Q: The target is an ApeI dehydratase-like domain-containing protein from Pseudoalteromonas luteoviolacea.

Target sequence: MNKEIKIPESQVVTENQQEVVLQLSITADVMYFQGHFPNAPVLPGVVLLDWAVQFAQRYFPFFSAHVMEVQALKFQKVIHPNSQVILNLNKSGDNKVVFRYHSCEGLHGAGRLLF

Starting antibody Fv, with heavy (HC) and light (LC) chains each numbered sequentially: VH: QVQLTESGPGLVAPSQSLSITCTVSGFSLTDYQMHWVRQPPGKGLEWLVVIPGEDQKKYNSALKSRLSISKDNSKSQVFLKMNSLQTDDTAMYYCARERDDVYWGQGTTLTVSS VL: DIELTQSPATLSVTPGDSVSLSCRASQSVYKQLHWYQQKSHESPRLLIKYADERASGIPSRFSGSGSGTDFTLSINSVETEDFGMYFCQQRYSGIFTFGGGTKLEIK

The two are predicted to dock like this:
């Protein structure tokens, strides 16, 4: 899909110093961003990771220049086009953010970002 | 509905200390980073300090020895203190709210003059 | 320390012209760069956040591009209300750093 839509539309559900919960509206054109396979839109894990990094950087100030390490990265259930997905971001210590993508269908992806 | 309003003494003599208050409404201070930024007349913007909801304050390194920031969440107020004022501290002082977006107050003028 | 260098310092144009303003960072700030407009006696107004996302209520004639160290604010068909100062600002380092500004003035 067209690169003009780089991250999904989000709505803040919970926001405090330690936790941000976002409701993401994942439209078909976002799903199409990585459409390299025969007419089957697949939202790749690297896109979920990129989004988690961007949202973490927006909602948690950190001293490091960029993400130094990604730990415990896992991807499970596929995200369907035009779905609502919850992204949880939790600060852990001074330089770590834990992320989880989930919906009524279960866990879609999770990991830890070290800054 | 979101408002940030800076208030301060307006005019102070050199060598004195300054205290400026940012009073906010329409949001909770515990959920946002609060910054102070100043602008000397006819000049650009100079960042001073940030206070998050916990003890992770950061200061402009050139001014750190003269600056302090604190807040009172129950009063929805953020405080900037600056010691050893000189005439080149004359500026408009702004508070700004940051999380994803940045929202600015109207500013308050400080003049440092004999 | 991250430094932001804006160019040109002054840009003189006629309403209707299209212009581009440059901001260069001394090291990568990724896409964590904002653009502001400031008119005389007013607070800075956020125009573009995260290099290329228009802030709420900003006319579509304003657009931003770039990542890393080189950033551009574009104004398509300048209007009379667009004259004033323009600043870039990074937030990647956890603090704000501002560029020196570009004055957009009527020719």

A: Every structure and binding effect discussed here is inferred by computation, not observed.

Q: What does the replacement HC D100→G, in CDR-H3, do to the starting design?

A: Predicted affinity increases. The aspartate forms a salt bridge with target R58 and rests against target Y59. Glycine gives up both and makes a backbone-to-backbone hydrogen bond with R58, perhaps because having no side chain lets the loop approach the target helix more closely. This design becomes the template.

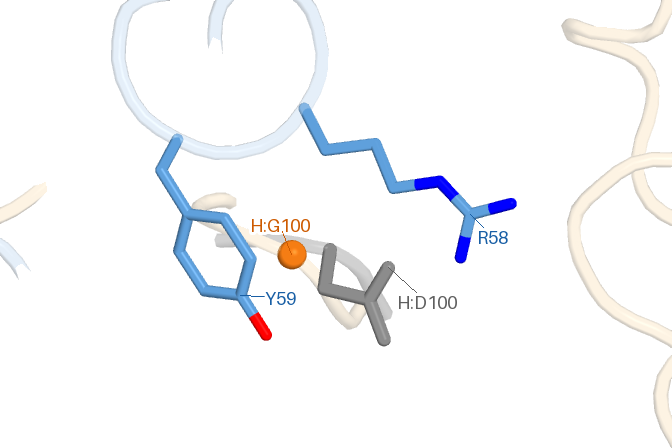
HC D100→G beside target R58 and Y59, with the old side chain gray, the new one orange and target residues blue. The close-ups each come from a single predicted structure, whose polar contacts are dashed; the text follows the consensus of the predictions, so the two can differ.

Q: How does HC P52→S, in CDR-H2, compare with that template?

A: The modelled interface deteriorates sharply. Serine still meets target F62, as proline does, but the antibody sits differently. HC D31 loses target N16 and Q17, and HC G100 loses its bond to R58, despite new links from HC T30 to Q17 and HC E54 to target K91. Proline's rigidity may help hold the arrangement together, and it stays.

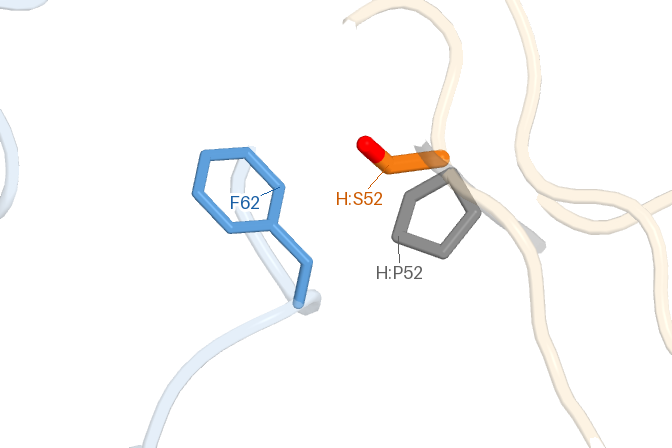
HC P52→S with target F62.

Q: And HC Y32→F, in CDR-H1?

A: Computed binding is essentially unchanged. Removing the hydroxyl removes a hydrogen bond to target E15, while the ring still lies against that residue. The bond appears dispensable, but with nothing gained the template keeps tyrosine.

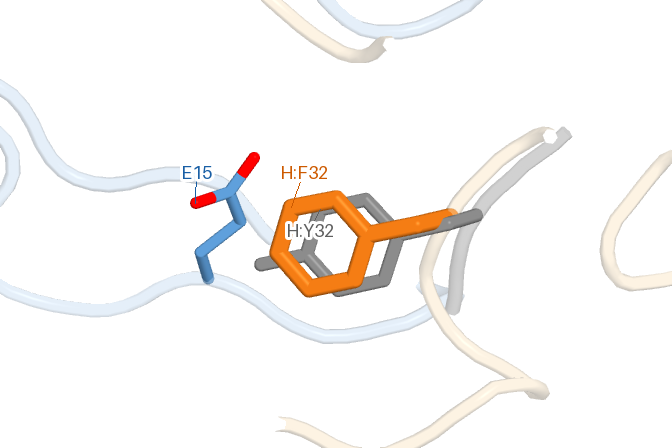
HC Y32→F next to target E15.

Q: What happens with LC Y50→L, in CDR-L2?

A: It is strongly disfavored by the calculation. Tyrosine lies against target R58, and with leucine the complex cannot be modelled reliably, so there are no new contacts to interpret. A flat aromatic ring suits arginine's flat, charged end, which may be what leucine lacks. Tyrosine remains.

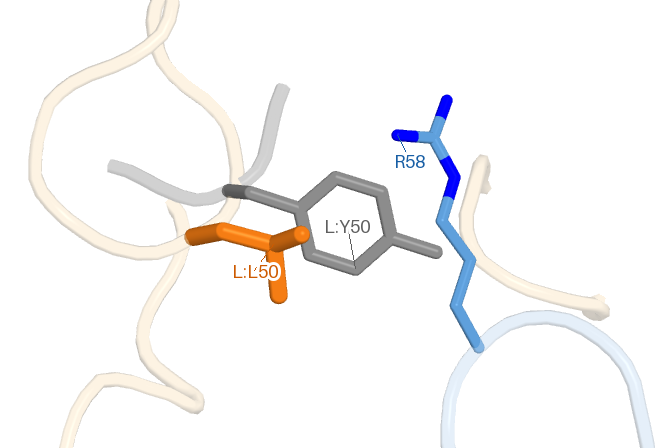
LC Y50→L and target R58.

Q: What about HC D31→H, in CDR-H1?

A: It comes out about level in the prediction and is not adopted. Aspartate contacts target N16 and hydrogen-bonds to the backbone of target Q17. Histidine lacks that bond but leans on both residues, which may compensate.

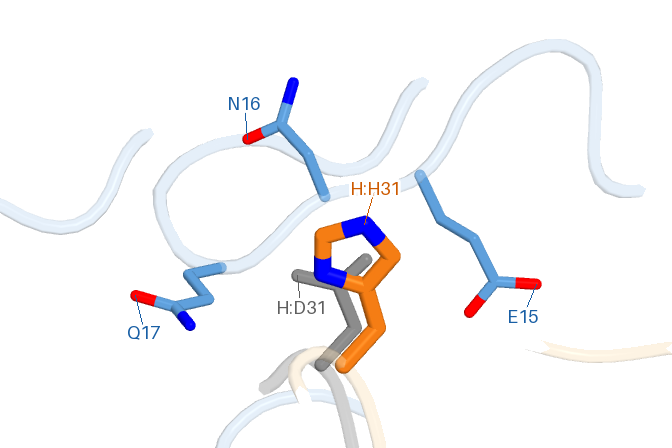
HC D31→H near target E15, N16 and Q17.

Q: Suppose HC G100→V comes together with LC R91→L and LC Y92→H, both in CDR-L3?

A: The design falls far behind in the prediction, and its placement on the target is uncertain. In the template, G100 bonds to the backbone of target R58, R91 bonds to the backbone of target Q57, and Y92 covers target A65. Valine could crowd the close approach, and leucine's side chain cannot hydrogen-bond, but the loss cannot be assigned to any one replacement. None is kept.

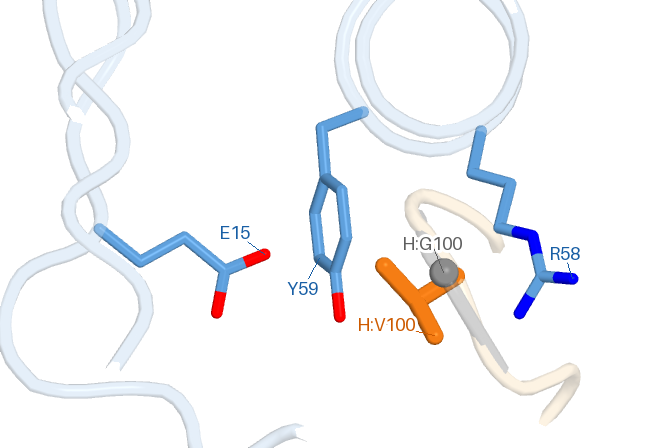
HC G100→V with target E15, R58 and Y59, the variant superimposed on the earlier design's pose.

Q: What does LC R91→S do on its own?

A: Predicted affinity decreases greatly, and no dependable binding arrangement emerges. Arginine reaches the backbone of target Q57 with a long side chain that donates hydrogen bonds. Serine can also donate, but is probably too short to span the gap. The template retains arginine.

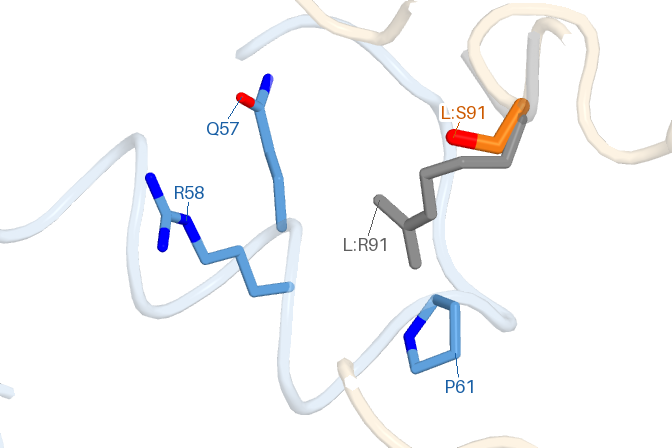
LC R91→S with target Q57, R58 and P61, the variant overlaid on the earlier design's pose.

Q: How does the combination of HC D31→N, HC Q56→K in CDR-H2 and LC S93→G in CDR-L3 fare?

A: The modelled interface improves. N31 keeps the aspartate's contacts with target N16 and Q17. Q56 only grazes target F62, and K56 has no lasting contact, whereas G93 brushes target F62 and A65, which serine does not. Elsewhere, HC T30 gains a backbone hydrogen bond to Q17, and LC R91 now lies against target R58 and bonds to its backbone. The benefit may come from this closer fit nearby, though no single replacement can take the credit. All three enter the template.

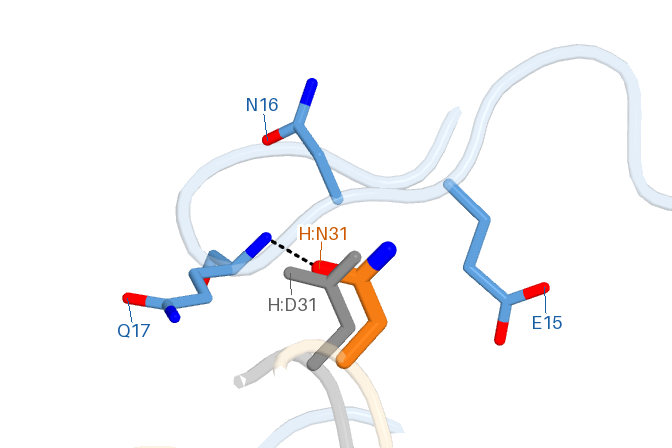
HC D31→N alongside target E15, N16 and Q17.

Q: What is the effect of LC Y92→W?

A: The calculation has no clear preference. The larger ring keeps target A65 and extends to target H66, but neighboring LC R91 loses its hold on target R58. These changes may cancel, and tyrosine stays.

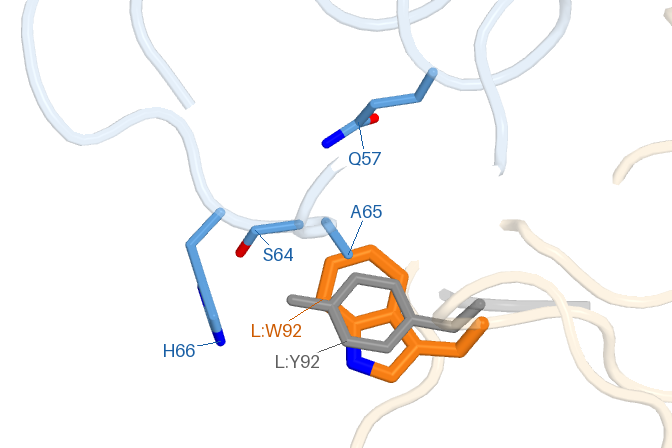
LC Y92→W among target Q57, S64, A65 and H66.

Q: And LC R91→L alone, on this template?

A: Computed binding goes down. Arginine bonds to the backbone of target Q57 and R58 and rests against R58, while leucine keeps no consistent contact. Taken with the serine result, this suggests that the position needs both reach and hydrogen-bond donors to engage the helix's carbonyls. Arginine is retained.

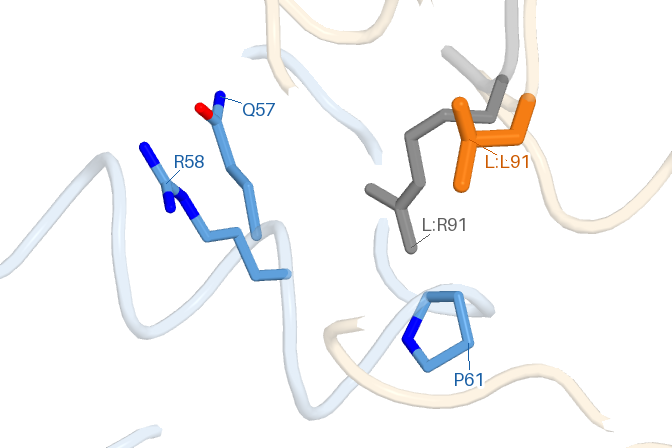
LC R91→L with target Q57, R58 and P61.

Q: What comes of HC Q33→Y, in CDR-H1?

A: This design comes out ahead in the prediction. Glutamine contacts target P61, and tyrosine covers both P61 and target F62. Aromatic rings fit well against proline and phenylalanine, so fuller burial of this nonpolar loop is a likely reason. The template now carries Y33.

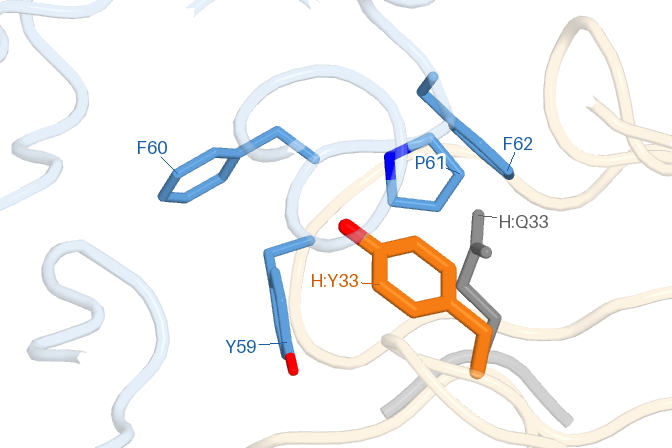
HC Q33→Y with target Y59, F60, P61 and F62.

Q: What if HC Y32→H is combined with HC K58→M in CDR-H2 and HC E98→M in CDR-H3?

A: There is a large decrease in predicted affinity. H32 trades tyrosine's side-chain contacts with target E15 for a backbone-to-backbone bond. K58 lies against target F62 and E98 skims target P61, but neither methionine engages the target. The antibody repositions, and HC T30 and N31 lose their contacts around target N16 and Q17, although HC Y33 picks up N16 and LC Q32 bonds to the backbone of target Q57. The culprit cannot be singled out, and the template stands.

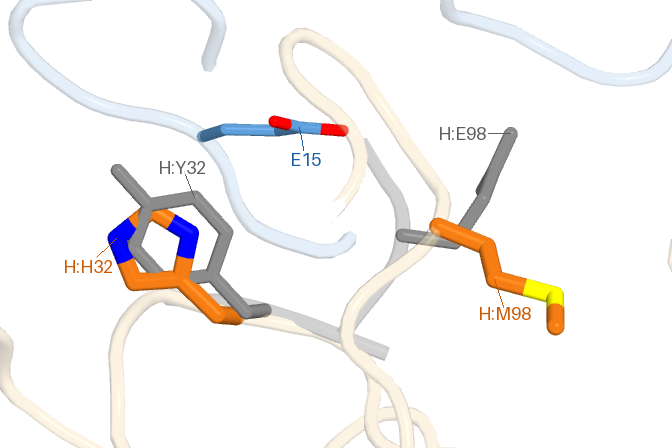
HC Y32→H and HC E98→M with target E15, the old binder superimposed on the new pose.

Q: How about LC K31→Y, in CDR-L1?

A: Computed binding goes down steeply. Lysine hardly reaches target Q54, whereas tyrosine lies against it and hydrogen-bonds to its backbone and to target Q57. Meanwhile, LC E53 no longer rests on target I7, nor LC R91 on target R58. The bulky ring may disturb the surrounding fit, but the contacts do not readily explain so large a loss. Lysine stays.

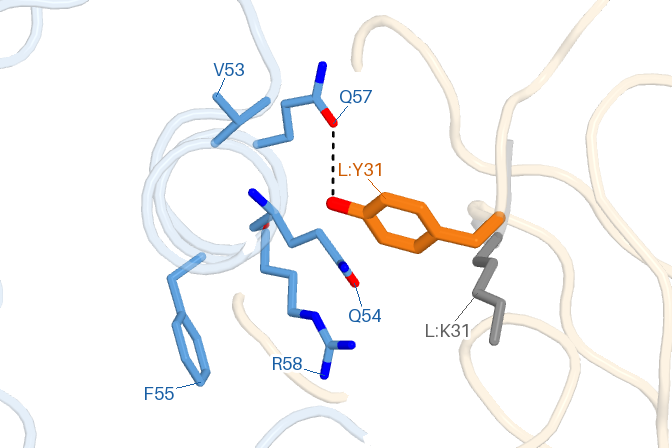
LC K31→Y beside target V53, Q54, F55, Q57 and R58.

Q: What does HC E54→D, in CDR-H2, change?

A: Predicted affinity holds roughly steady. Glutamate rests against target Q17, and the shorter aspartate only just reaches it. That contact seems to contribute little, and the template is left as it is.

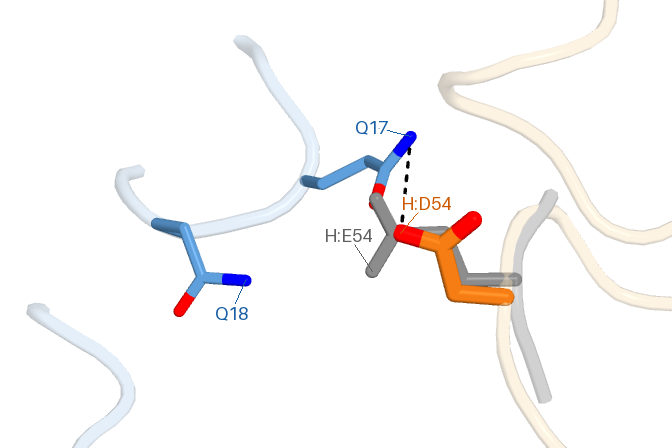
HC E54→D near target Q17 and Q18.

Q: How does a design with HC D55→P in CDR-H2, LC Y50→N and LC G93→A perform?

A: The calculation disfavors it heavily and gives no trustworthy model of the complex. In the template, D55 has no persistent target contact, Y50 lies against target R58, and G93 grazes target P61 and F62. Losing the Y50 ring is a plausible cause, given the leucine result, but proline and alanine could also restrict their loops. All three are dropped.

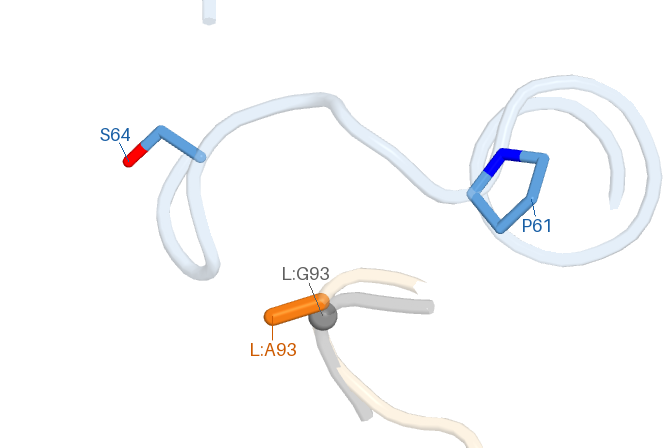
LC G93→A with target P61 and S64.

Q: What about LC Y30→G, in CDR-L1?

A: The modelled interface neither improves nor deteriorates appreciably. In this template tyrosine has only a marginal contact with target H66, and glycine has none that lasts. Losing a whole ring at so little cost suggests a peripheral position. The replacement is not carried forward.

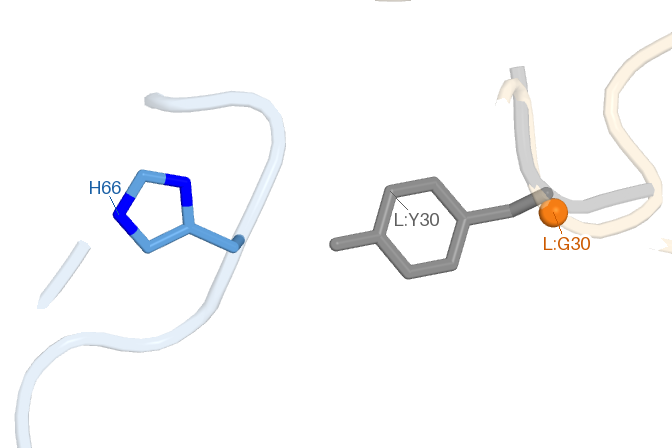
LC Y30→G and target H66.

Q: And HC D55→E?

A: Computed binding stays about the same, so aspartate remains. It makes no regular contact, while the longer glutamate reaches target F62 and forms a salt bridge with target K91. The cost of ordering flexible side chains and stripping water from their charges may offset these gains.

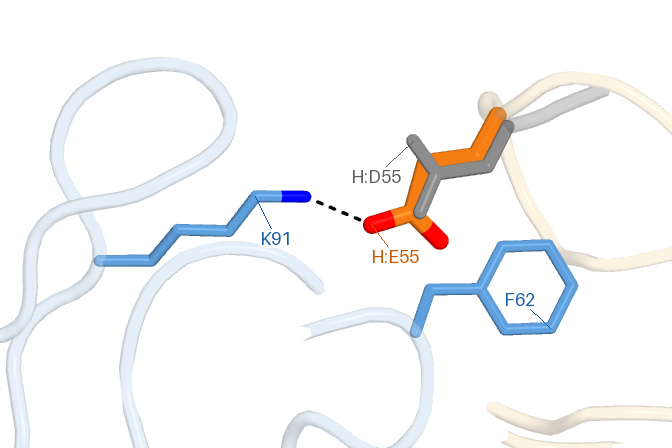
HC D55→E with target F62 and K91.

Q: What happens with HC R99→Q, in CDR-H3?

A: The two finish roughly even in the prediction. Arginine forms a salt bridge with target E15, lies against E15 and target Y59, and bonds to the backbones of target N16 and Y59. Glutamine hydrogen-bonds to E15, keeps the Y59 backbone bond and contacts E15, N16 and target Q17. The antibody moves, with HC N31 and Y32 rearranging their bonds to Q17 and E15. A neutral polar network apparently can stand in for the charged one, but the template keeps arginine.

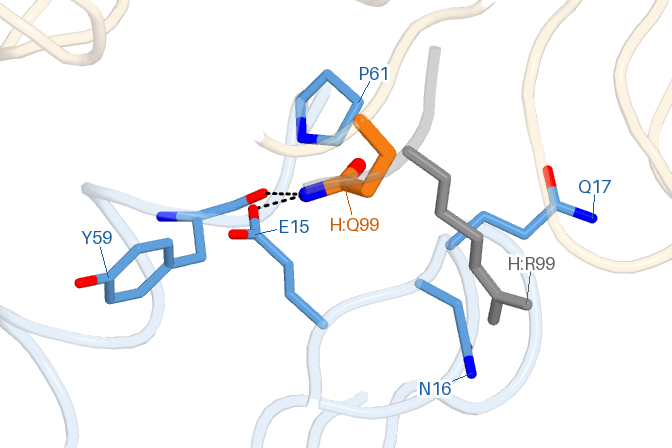
HC R99→Q with target E15, N16, Q17, Y59 and P61, the old binder overlaid on the new pose.

Q: Which design is best overall?

A: The template carrying HC D31→N, Q33→Y, Q56→K and D100→G, plus LC S93→G. It comes out far ahead of the start in the prediction, and its interface is modelled with confidence.

Final sequence: VH: QVQLTESGPGLVAPSQSLSITCTVSGFSLTNYYMHWVRQPPGKGLEWLVVIPGEDKKKYNSALKSRLSISKDNSKSQVFLKMNSLQTDDTAMYYCARERGDVYWGQGTTLTVSS VL: DIELTQSPATLSVTPGDSVSLSCRASQSVYKQLHWYQQKSHESPRLLIKYADERASGIPSRFSGSGSGTDFTLSINSVETEDFGMYFCQQRYGGIFTFGGGTKLEIK

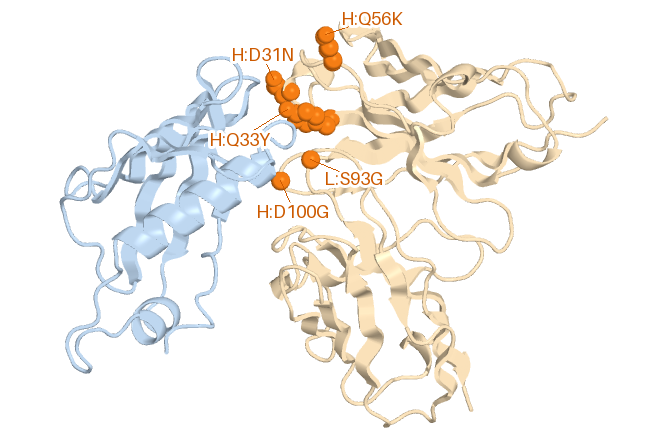
The whole final complex, with the target pale blue, the binder pale orange and side chains that differ from the start as orange spheres.

Q: What does this target want from a binder?

A: The predictions favor a close fit to the target helix at Q57, R58 and Y59. That means glycine at HC 100 for backbone pairing, a long hydrogen-bond donor such as arginine at LC 91, and an aromatic ring at LC 50 against R58, which also forms a salt bridge with LC E53. Over target P61 and F62, they favor tyrosine at HC 33 and proline at HC 52, with HC V50 and K58 also bordering F62.

Target E15, N16 and Q17 accept more variety from HC 31, 32 and 99, where several side chains serve about equally well in the models. LC 92 accommodates either tyrosine or tryptophan over target A65.

The calculations argue against serine or leucine at LC 91, leucine at LC 50, serine at HC 52 and tyrosine at LC 31. Extra contacts or salt bridges at the edge bring no assured gain, so the favored designs are those that preserve the backbone hydrogen bonds to the helix while covering the nonpolar loop beside it.